# A nanobody against a DUF2188 domain-containing protein

The target is a DUF2188 domain-containing protein from Enterobacterales.

Target sequence: MANGHAYVVQKDNAENASGFEYHVWVNGKVVKITVTQKEAADWAIDKGYPVHVARVRFTGLPDFDNPNHWREYP

Starting nanobody, numbered sequentially along the chain: EVQLVESGGGLVQPGGSLTLSCAASGFTFSIALMAWYRQAPGKKRELVAGVSSSGVTVYMDSVKGRFTISRDNAKNSVYLQMNSLRAEDTAVYYCAARTIENAGPRYWGQGTLVTVSS

This is the structural model for those sequences.
Amino acid sequence: MANGHAYVVQKDNAENASGFEYHVWVNGKVVKITVTQKEAADWAIDKGYPVHVARVRFTGLPDFDNPNHWREYP
Amino acid sequence: EVQLVESGGGLVQPGGSLTLSCAASGFTFSIALMAWYRQAPGKKRELVAGVSSSGVTVYMDSVKGRFTISRDNAKNSVYLQMNSLRAEDTAVYYCAARTIENAGPRYWGQGTLVTVSS
Repeated sequence: MANGHAYVVQKDNAENASGFEYHVWVNGKVVKITVTQKEAADWAIDKGYPVHVARVRFTGLPDFDNPNHWREYP
Repeated sequence: EVQLVESGGGLVQPGGSLTLSCAASGFTFSIALMAWYRQAPGKKRELVAGVSSSGVTVYMDSVKGRFTISRDNAKNSVYLQMNSLRAEDTAVYYCAARTIENAGPRYWGQGTLVTVSS
């Protein structure tokens, strides 16, 4: 993952089939938790981060090093 | 210690209303994601509604327009106003929290039973 970049992921789990929970990762840490992708990504834009949004769900640690899993935001 | 304590469940007729409350302690409530889940007998626990620390809300489709989630950061509490209740809403309702610290586990309350019966 690129230092100082934000990575927006949906937290996938058995109880959240609707894609309810979104996490913003910066420098290997979760720094924001939201209920929509838009809220998470817009928050990260407003903080001045380059923003990447996951194309897939992750059940564990996000695969930050696979570029096929990410898109630029907006 | 994280604690989530639900209250307000009970027996209600179809078309009735209930307000569920959840009192939270042991974490920084104002930055946490809060939610209500429910579990009916023989079914998986499902998300009912969620609210971000910024007040943005989501609802499952079957409760939109009938249920309202809200939070009061001064009281460390989250609420679920349930209107126009239906038999299908019968379930144990759980308060849940996700904290930023360590992207840690989701915390759960013990649940409060809502029975909608004619």

However plausible, the structures and binding effects described here are computed predictions, not measurements.

## CDR2 and the patch around target F20 and V35

The first variant combines S52V and S54D in the binder's CDR2. S52 rests against target T34 and V35 and hydrogen-bonds to target E39, while S54 hydrogen-bonds to target K32 and E39. The predicted effect on binding is unfavorable, and the starting design stays. The variant cannot be placed reliably on the target. Both hydroxyls that served target E39 are gone, which may matter, but this pair alone cannot show which change is responsible.

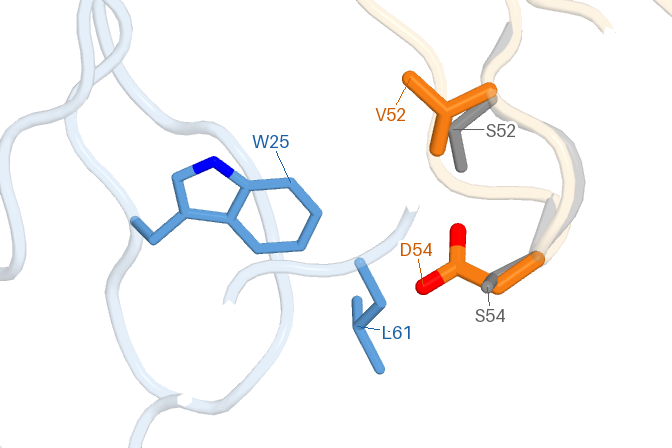
S52V and S54D near target W25 and L61, with the old binder overlaid on the new pose, old side chains in gray, new ones in orange and target residues in blue. These views use one predicted model apiece and draw its polar contacts as dashes; the text counts only contacts that most of the models share.

V58Y changes a CDR2 valine that lies against target F20 and V35. The variant shows poorer predicted binding and is set aside. Its position on the target is uncertain. A compact valine suits this hydrophobic patch, and the larger tyrosine may crowd it.

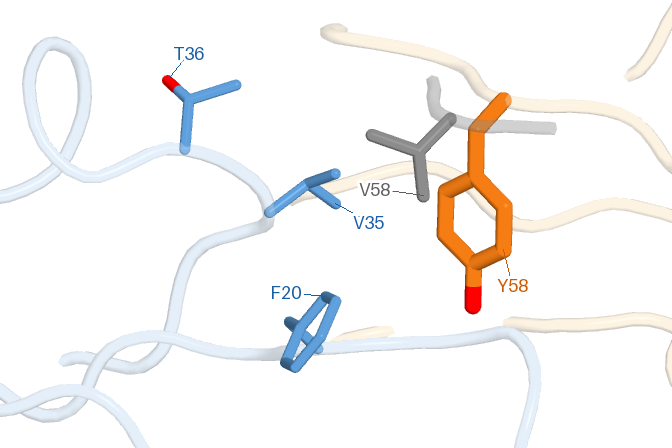
V58Y with target F20, V35 and T36.

L33V and V58L alter the same patch together. Binder L33, in CDR1, touches target F20, E21, I33, T34 and V35, and binder V58 shares the contacts with F20 and V35. The prediction is a worse binder than the starting design, with no dependable binding geometry. Both new residues remain hydrophobic, so shape and reach probably matter at one or both positions.

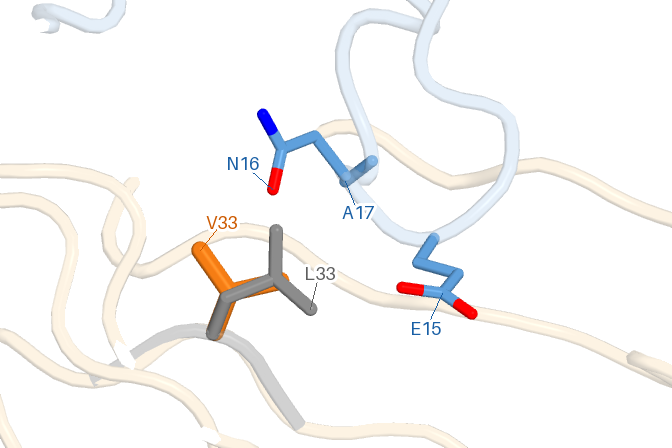
L33V near target E15, N16 and A17, with the old binder overlaid on the new pose.

The next variant pairs L33R, at that broadly engaged leucine, with A103D, at a CDR3 alanine that only grazes target V30. The modelled interface is less stable, and neither change is kept. No clear arrangement of the complex emerges. Placing a charge beside nonpolar surface costs hydration, and either change could incur that penalty.

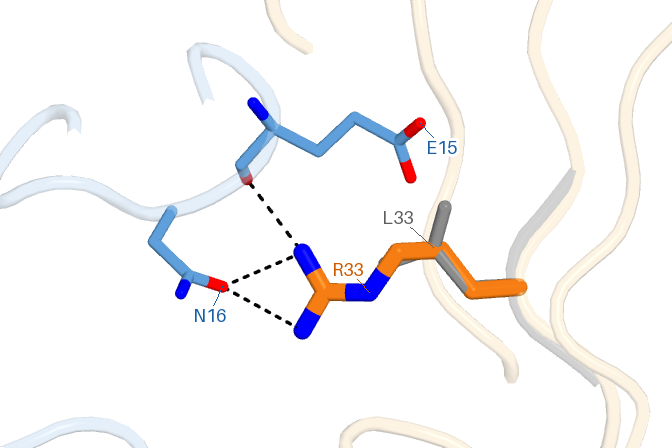
L33R near target E15 and N16, with the old binder overlaid on the new pose.

## The charges at target K32 and E21

S54D now comes alone, replacing the serine that hydrogen-bonds to target K32 and E39. It makes for a better predicted binder and gives the best design so far. Binder D54 forms a salt bridge with target K32, although it also lies near the negative charge of target E39. Elsewhere, binder I100 gains contact with target V31, and binder S53 loses its hydrogen bond to target K32. Attraction to the lysine plausibly outweighs repulsion from the glutamate. The result also points to S52V as the liability in the first variant.

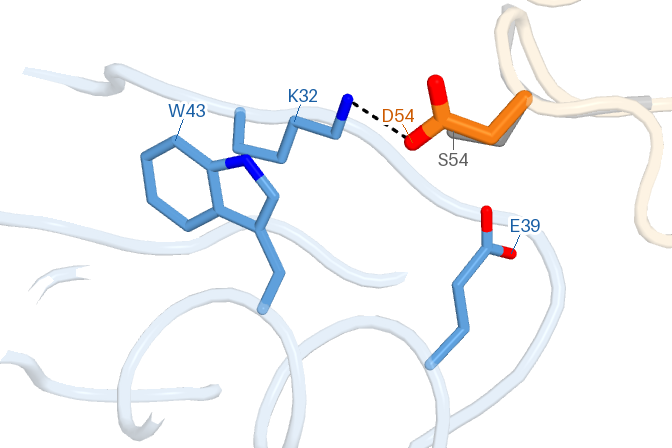
S54D with target K32, E39 and W43.

On this background, R98T shortens a CDR3 arginine that lies along target E21 and I33 and forms a salt bridge with that glutamate. In the prediction it looks like a far worse binder than the best design so far, and its placement is unresolved. Threonine has neither the charge nor the reach of arginine, so it probably gives up both the ion pair and the packing.

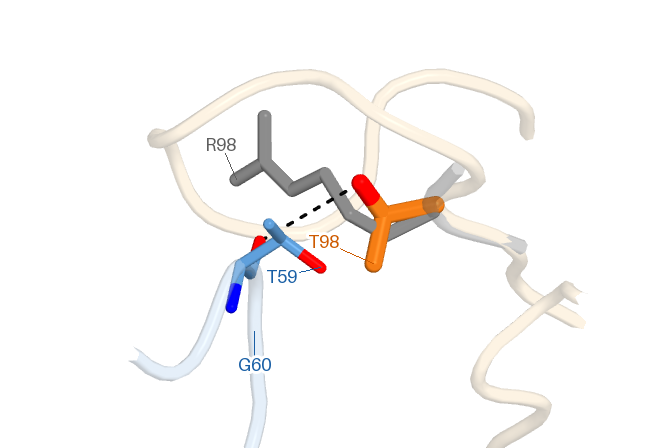
R98T near target T59 and G60, with the old binder overlaid on the new pose.

## CDR2 along target V35 and E39

V51I adds a carbon to a CDR2 residue in marginal contact with target V35. The computed effect on binding is about neutral, so the valine stays. Isoleucine makes the same faint contact, while binder V58 loses its contact with target F20. Position 51 seems too peripheral for this small addition to count.

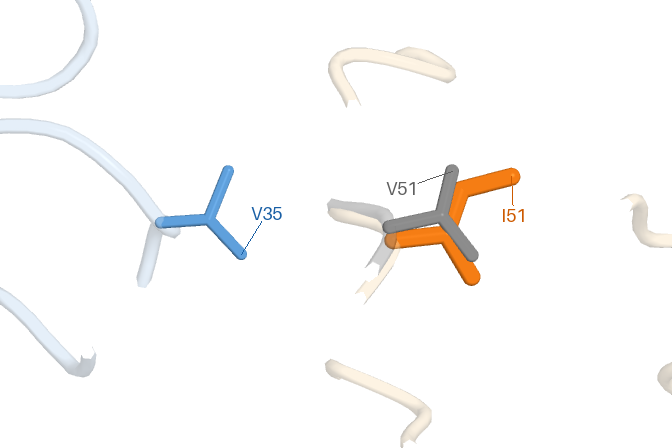
V51I with target V35.

D54Y replaces the binder aspartate that pairs with target K32 and sits close to target E39. The variant shows much poorer predicted binding, and D54 is retained. No trustworthy pose is found. Tyrosine removes the repulsion from the glutamate, but losing the salt bridge and accommodating a large ring probably cost much more.

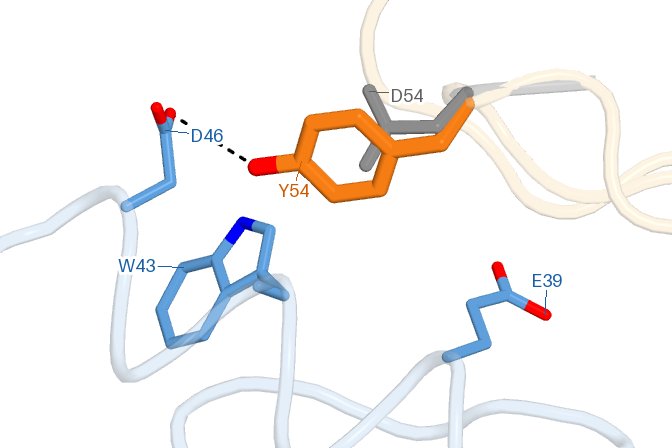
D54Y near target E39, W43 and D46, with the old binder overlaid on the new pose.

S52W puts tryptophan where the binder's serine touches target V35 and hydrogen-bonds to target E39. This is expected to be a far worse binder and is dropped. Its contacts cannot be assigned with confidence. The serine appears to occupy a tight space, where an indole could neither fit nor reproduce the hydroxyl's bond.

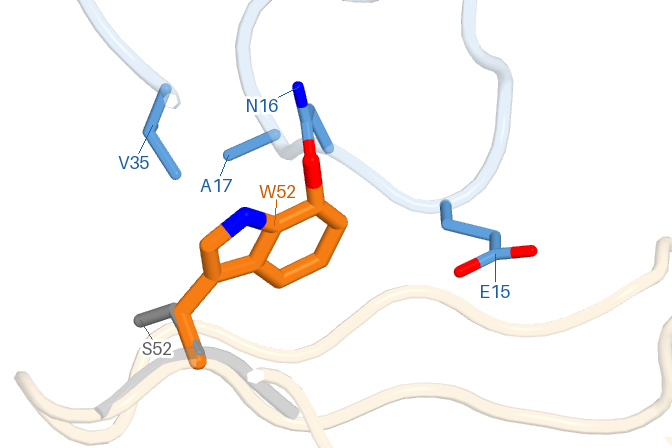
S52W near target E15, N16, A17 and V35, with the old binder overlaid on the new pose.

I31T and T57S come together. Binder I31, in CDR1, has no persistent contact with the target, and binder T57, in CDR2, just brushes target V35. The modelled interface is more stable, and both changes join S54D in the best design so far. The new residues engage the target no more than the old ones did, but binder S53 regains its hydrogen bond to target K32, and binder A103 settles against target V30. A small adjustment of the loops could be responsible. The contacts at the changed positions do not explain the gain, and neither change can be credited separately.

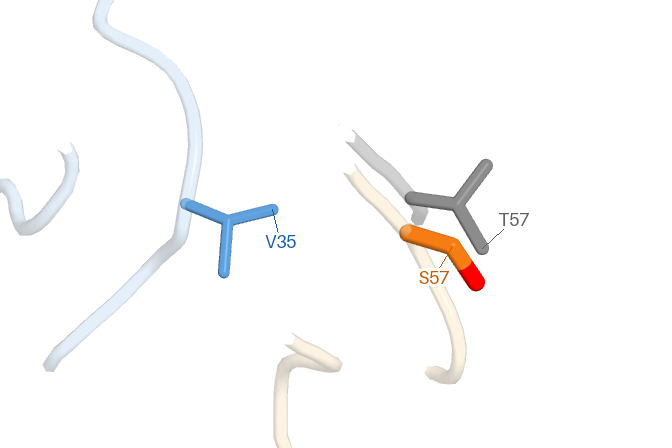
T57S with target V35.

G50Y introduces a side chain at a CDR2 glycine that lightly touches target F20 and V35. It makes for a much worse predicted binder, so the glycine stays. The variant has no well-defined seat on the target. Light contact need not mean spare room: the absence of a side chain may be what lets target F20 approach the nanobody.

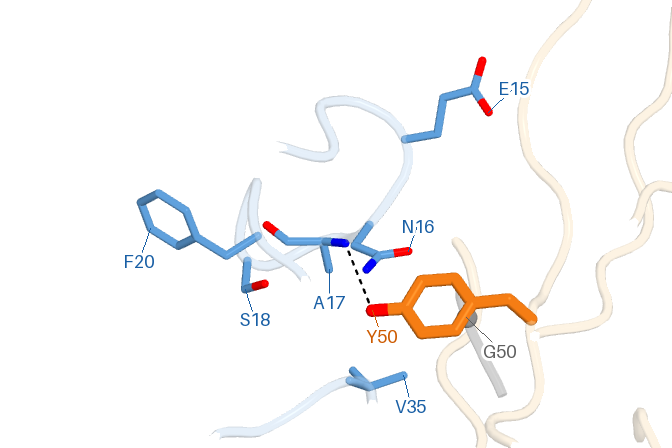
G50Y with target E15, N16, A17, S18, F20 and V35.

## Binder S52 and the CDR3 loop

S52W returns alongside R106S. Binder S52 still meets target V35 and E39, while binder R106, in CDR3, forms a salt bridge with target E21. As modelled, the variant looks far worse than the best design so far, and its orientation is uncertain. S52W was already heavily penalized alone and could account for this, so the cost of removing the arginine remains unknown.

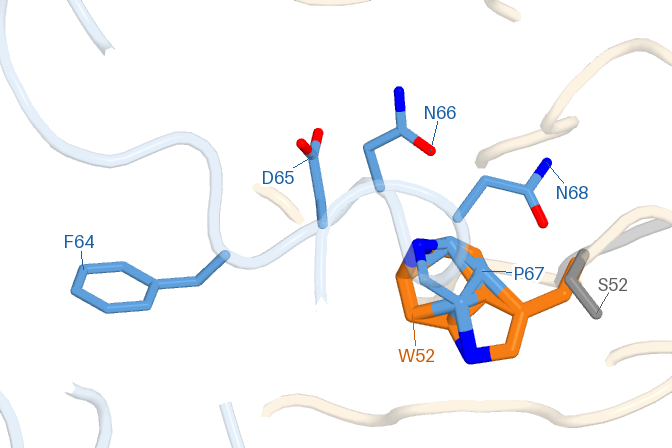
S52W near target F64, D65, N66, P67 and N68, with the old binder overlaid on the new pose.

T99L changes a CDR3 threonine at the fringe of target I33. The predicted effect on binding is strongly unfavorable, and the change is discarded. No reliable complex is obtained, and the threonine's slight contact does not explain so large a loss. It may help shape the loop that presents binder R98 and I100.

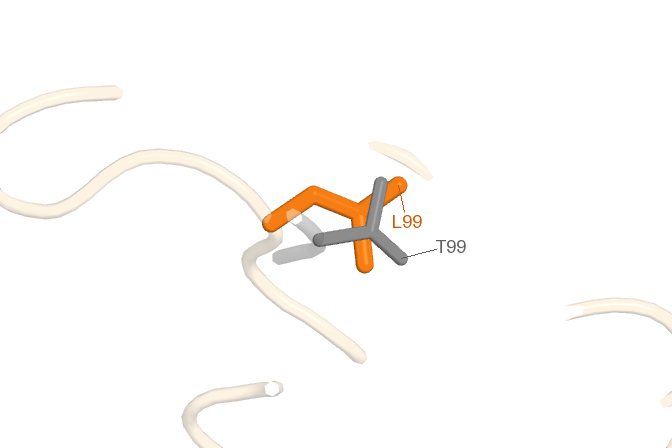
T99L, with the old binder overlaid on the new pose and no target residue near enough to draw.

S52T adds a methyl group to the serine that rests on target V35 and bonds to target E39. The variant shows far poorer computed binding and is not kept. Its binding mode is undetermined. Since threonine retains a hydroxyl, that group alone seems insufficient. Branching next to the backbone may crowd the site or turn the hydroxyl away from the glutamate.

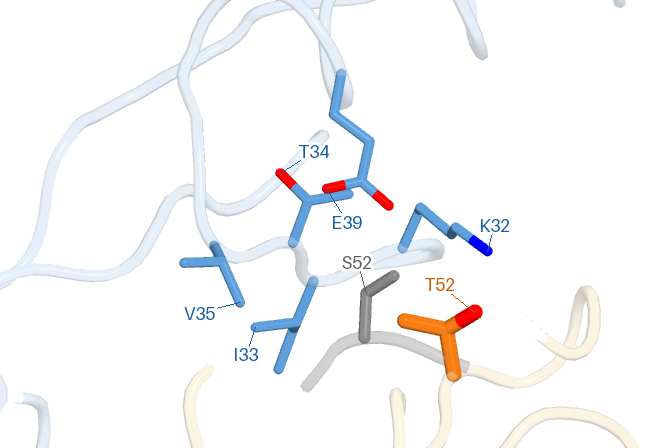
S52T with target K32, I33, T34, V35 and E39.

The same S52T change is next combined with R98G. In the best design so far, binder R98 contacts target K11, H23 and I33 as well as its salt-bridge partner, target E21. The prediction is a far worse binder with no settled pose, and both original residues stay. Each position has already proved sensitive alone, so both changes may contribute, although their shares cannot be separated.

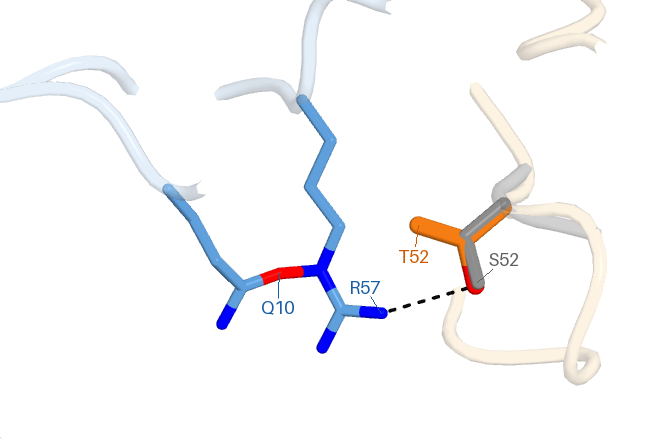
S52T near target Q10 and R57, with the old binder overlaid on the new pose.

P105R replaces a CDR3 proline that makes no lasting contact with the target. The interface is predicted to be more stable, and this variant becomes the best design so far. The arginine also lacks a steady partner, but the binder's framework residue W108 gains a hydrogen bond to target E15. Removing proline may let the end of the loop relax, or the positive charge may suit the acidic surface around target E15 and E21. Either effect would be indirect.

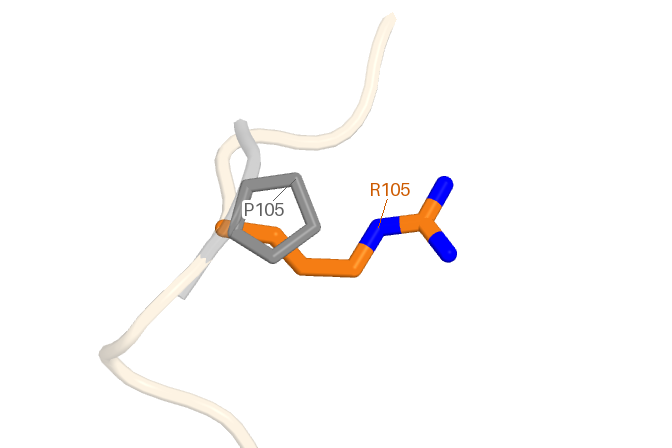
P105R, with no target residue near enough to draw.

S52V is then made alone, at the serine that still contacts target V35 and hydrogen-bonds to target E39. It makes for a far worse predicted binder and is left behind. The complex has no convincing geometry. Valine is branched like threonine and has no hydroxyl. Since valine, threonine and tryptophan are all larger than serine, limited space is the simplest shared explanation.

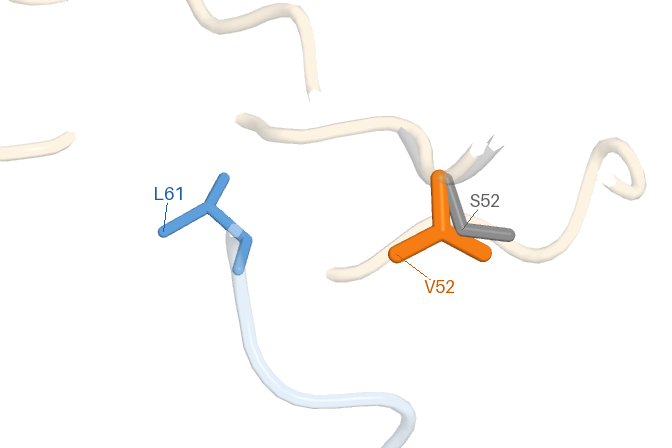
S52V near target L61, with the old binder overlaid on the new pose.

I100V trims a CDR3 isoleucine that lies across target V30, V31, K32 and I33, along a strand. In the prediction it looks neither better nor worse than the best design so far, which keeps its isoleucine. Valine holds on to target V31 and I33, while the hydrogen bond from binder W108 to target E15 disappears. The remaining hydrophobic contacts may supply most of what this position contributes.

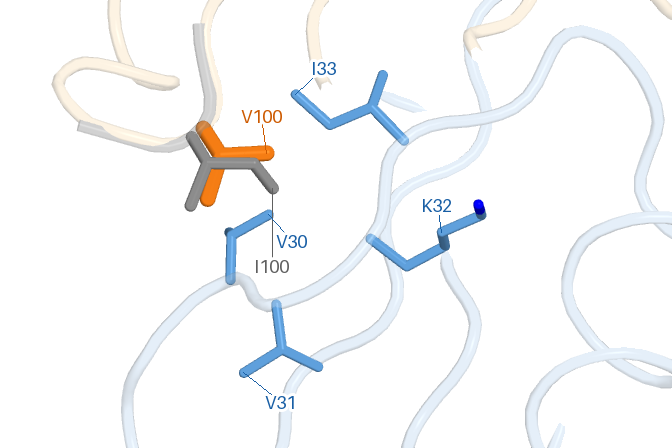
I100V with target V30, V31, K32 and I33.

## The interface as a whole

The best design overall carries I31T, S54D, T57S and P105R. It is predicted to bind far better than the starting nanobody, and its interface is modelled with moderate confidence.

Final sequence: EVQLVESGGGLVQPGGSLTLSCAASGFTFSTALMAWYRQAPGKKRELVAGVSSDGVSVYMDSVKGRFTISRDNAKNSVYLQMNSLRAEDTAVYYCAARTIENAGRRYWGQGTLVTVSS

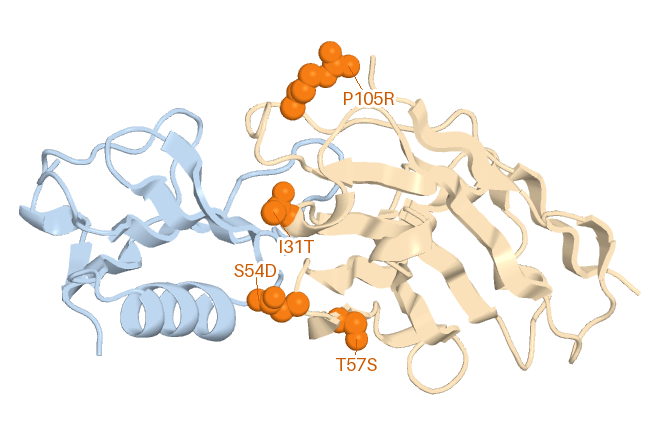
The final complex, with the target in pale blue, the binder in pale orange and the side chains that differ from the start as orange spheres.

The predictions favor a close hydrophobic fit around target F20 and V35. Binder L33 and V58 touch both, supported by binder A35, Y37 and L47 at the phenylalanine and binder V56 at the valine. Along the target strand from V30 to I33, either isoleucine or valine serves at binder position 100.

Among the polar contacts, they favor serine at binder position 52 for target E39, aspartate at 54 for target K32, and arginine at 98 for target E21. Binder R106 also pairs with that glutamate, though it is never changed alone. Outside the main contacts, they favor arginine at binder position 105 and the combination of T31 and S57, apparently through indirect effects.

The changes to avoid in the binder, on these predictions, are enlarging S52 even by a methyl group, putting tyrosine at 50, 54 or 58, shortening R98, and replacing T99 with leucine. Binder L33 is also best kept, although the evidence there comes only from paired changes.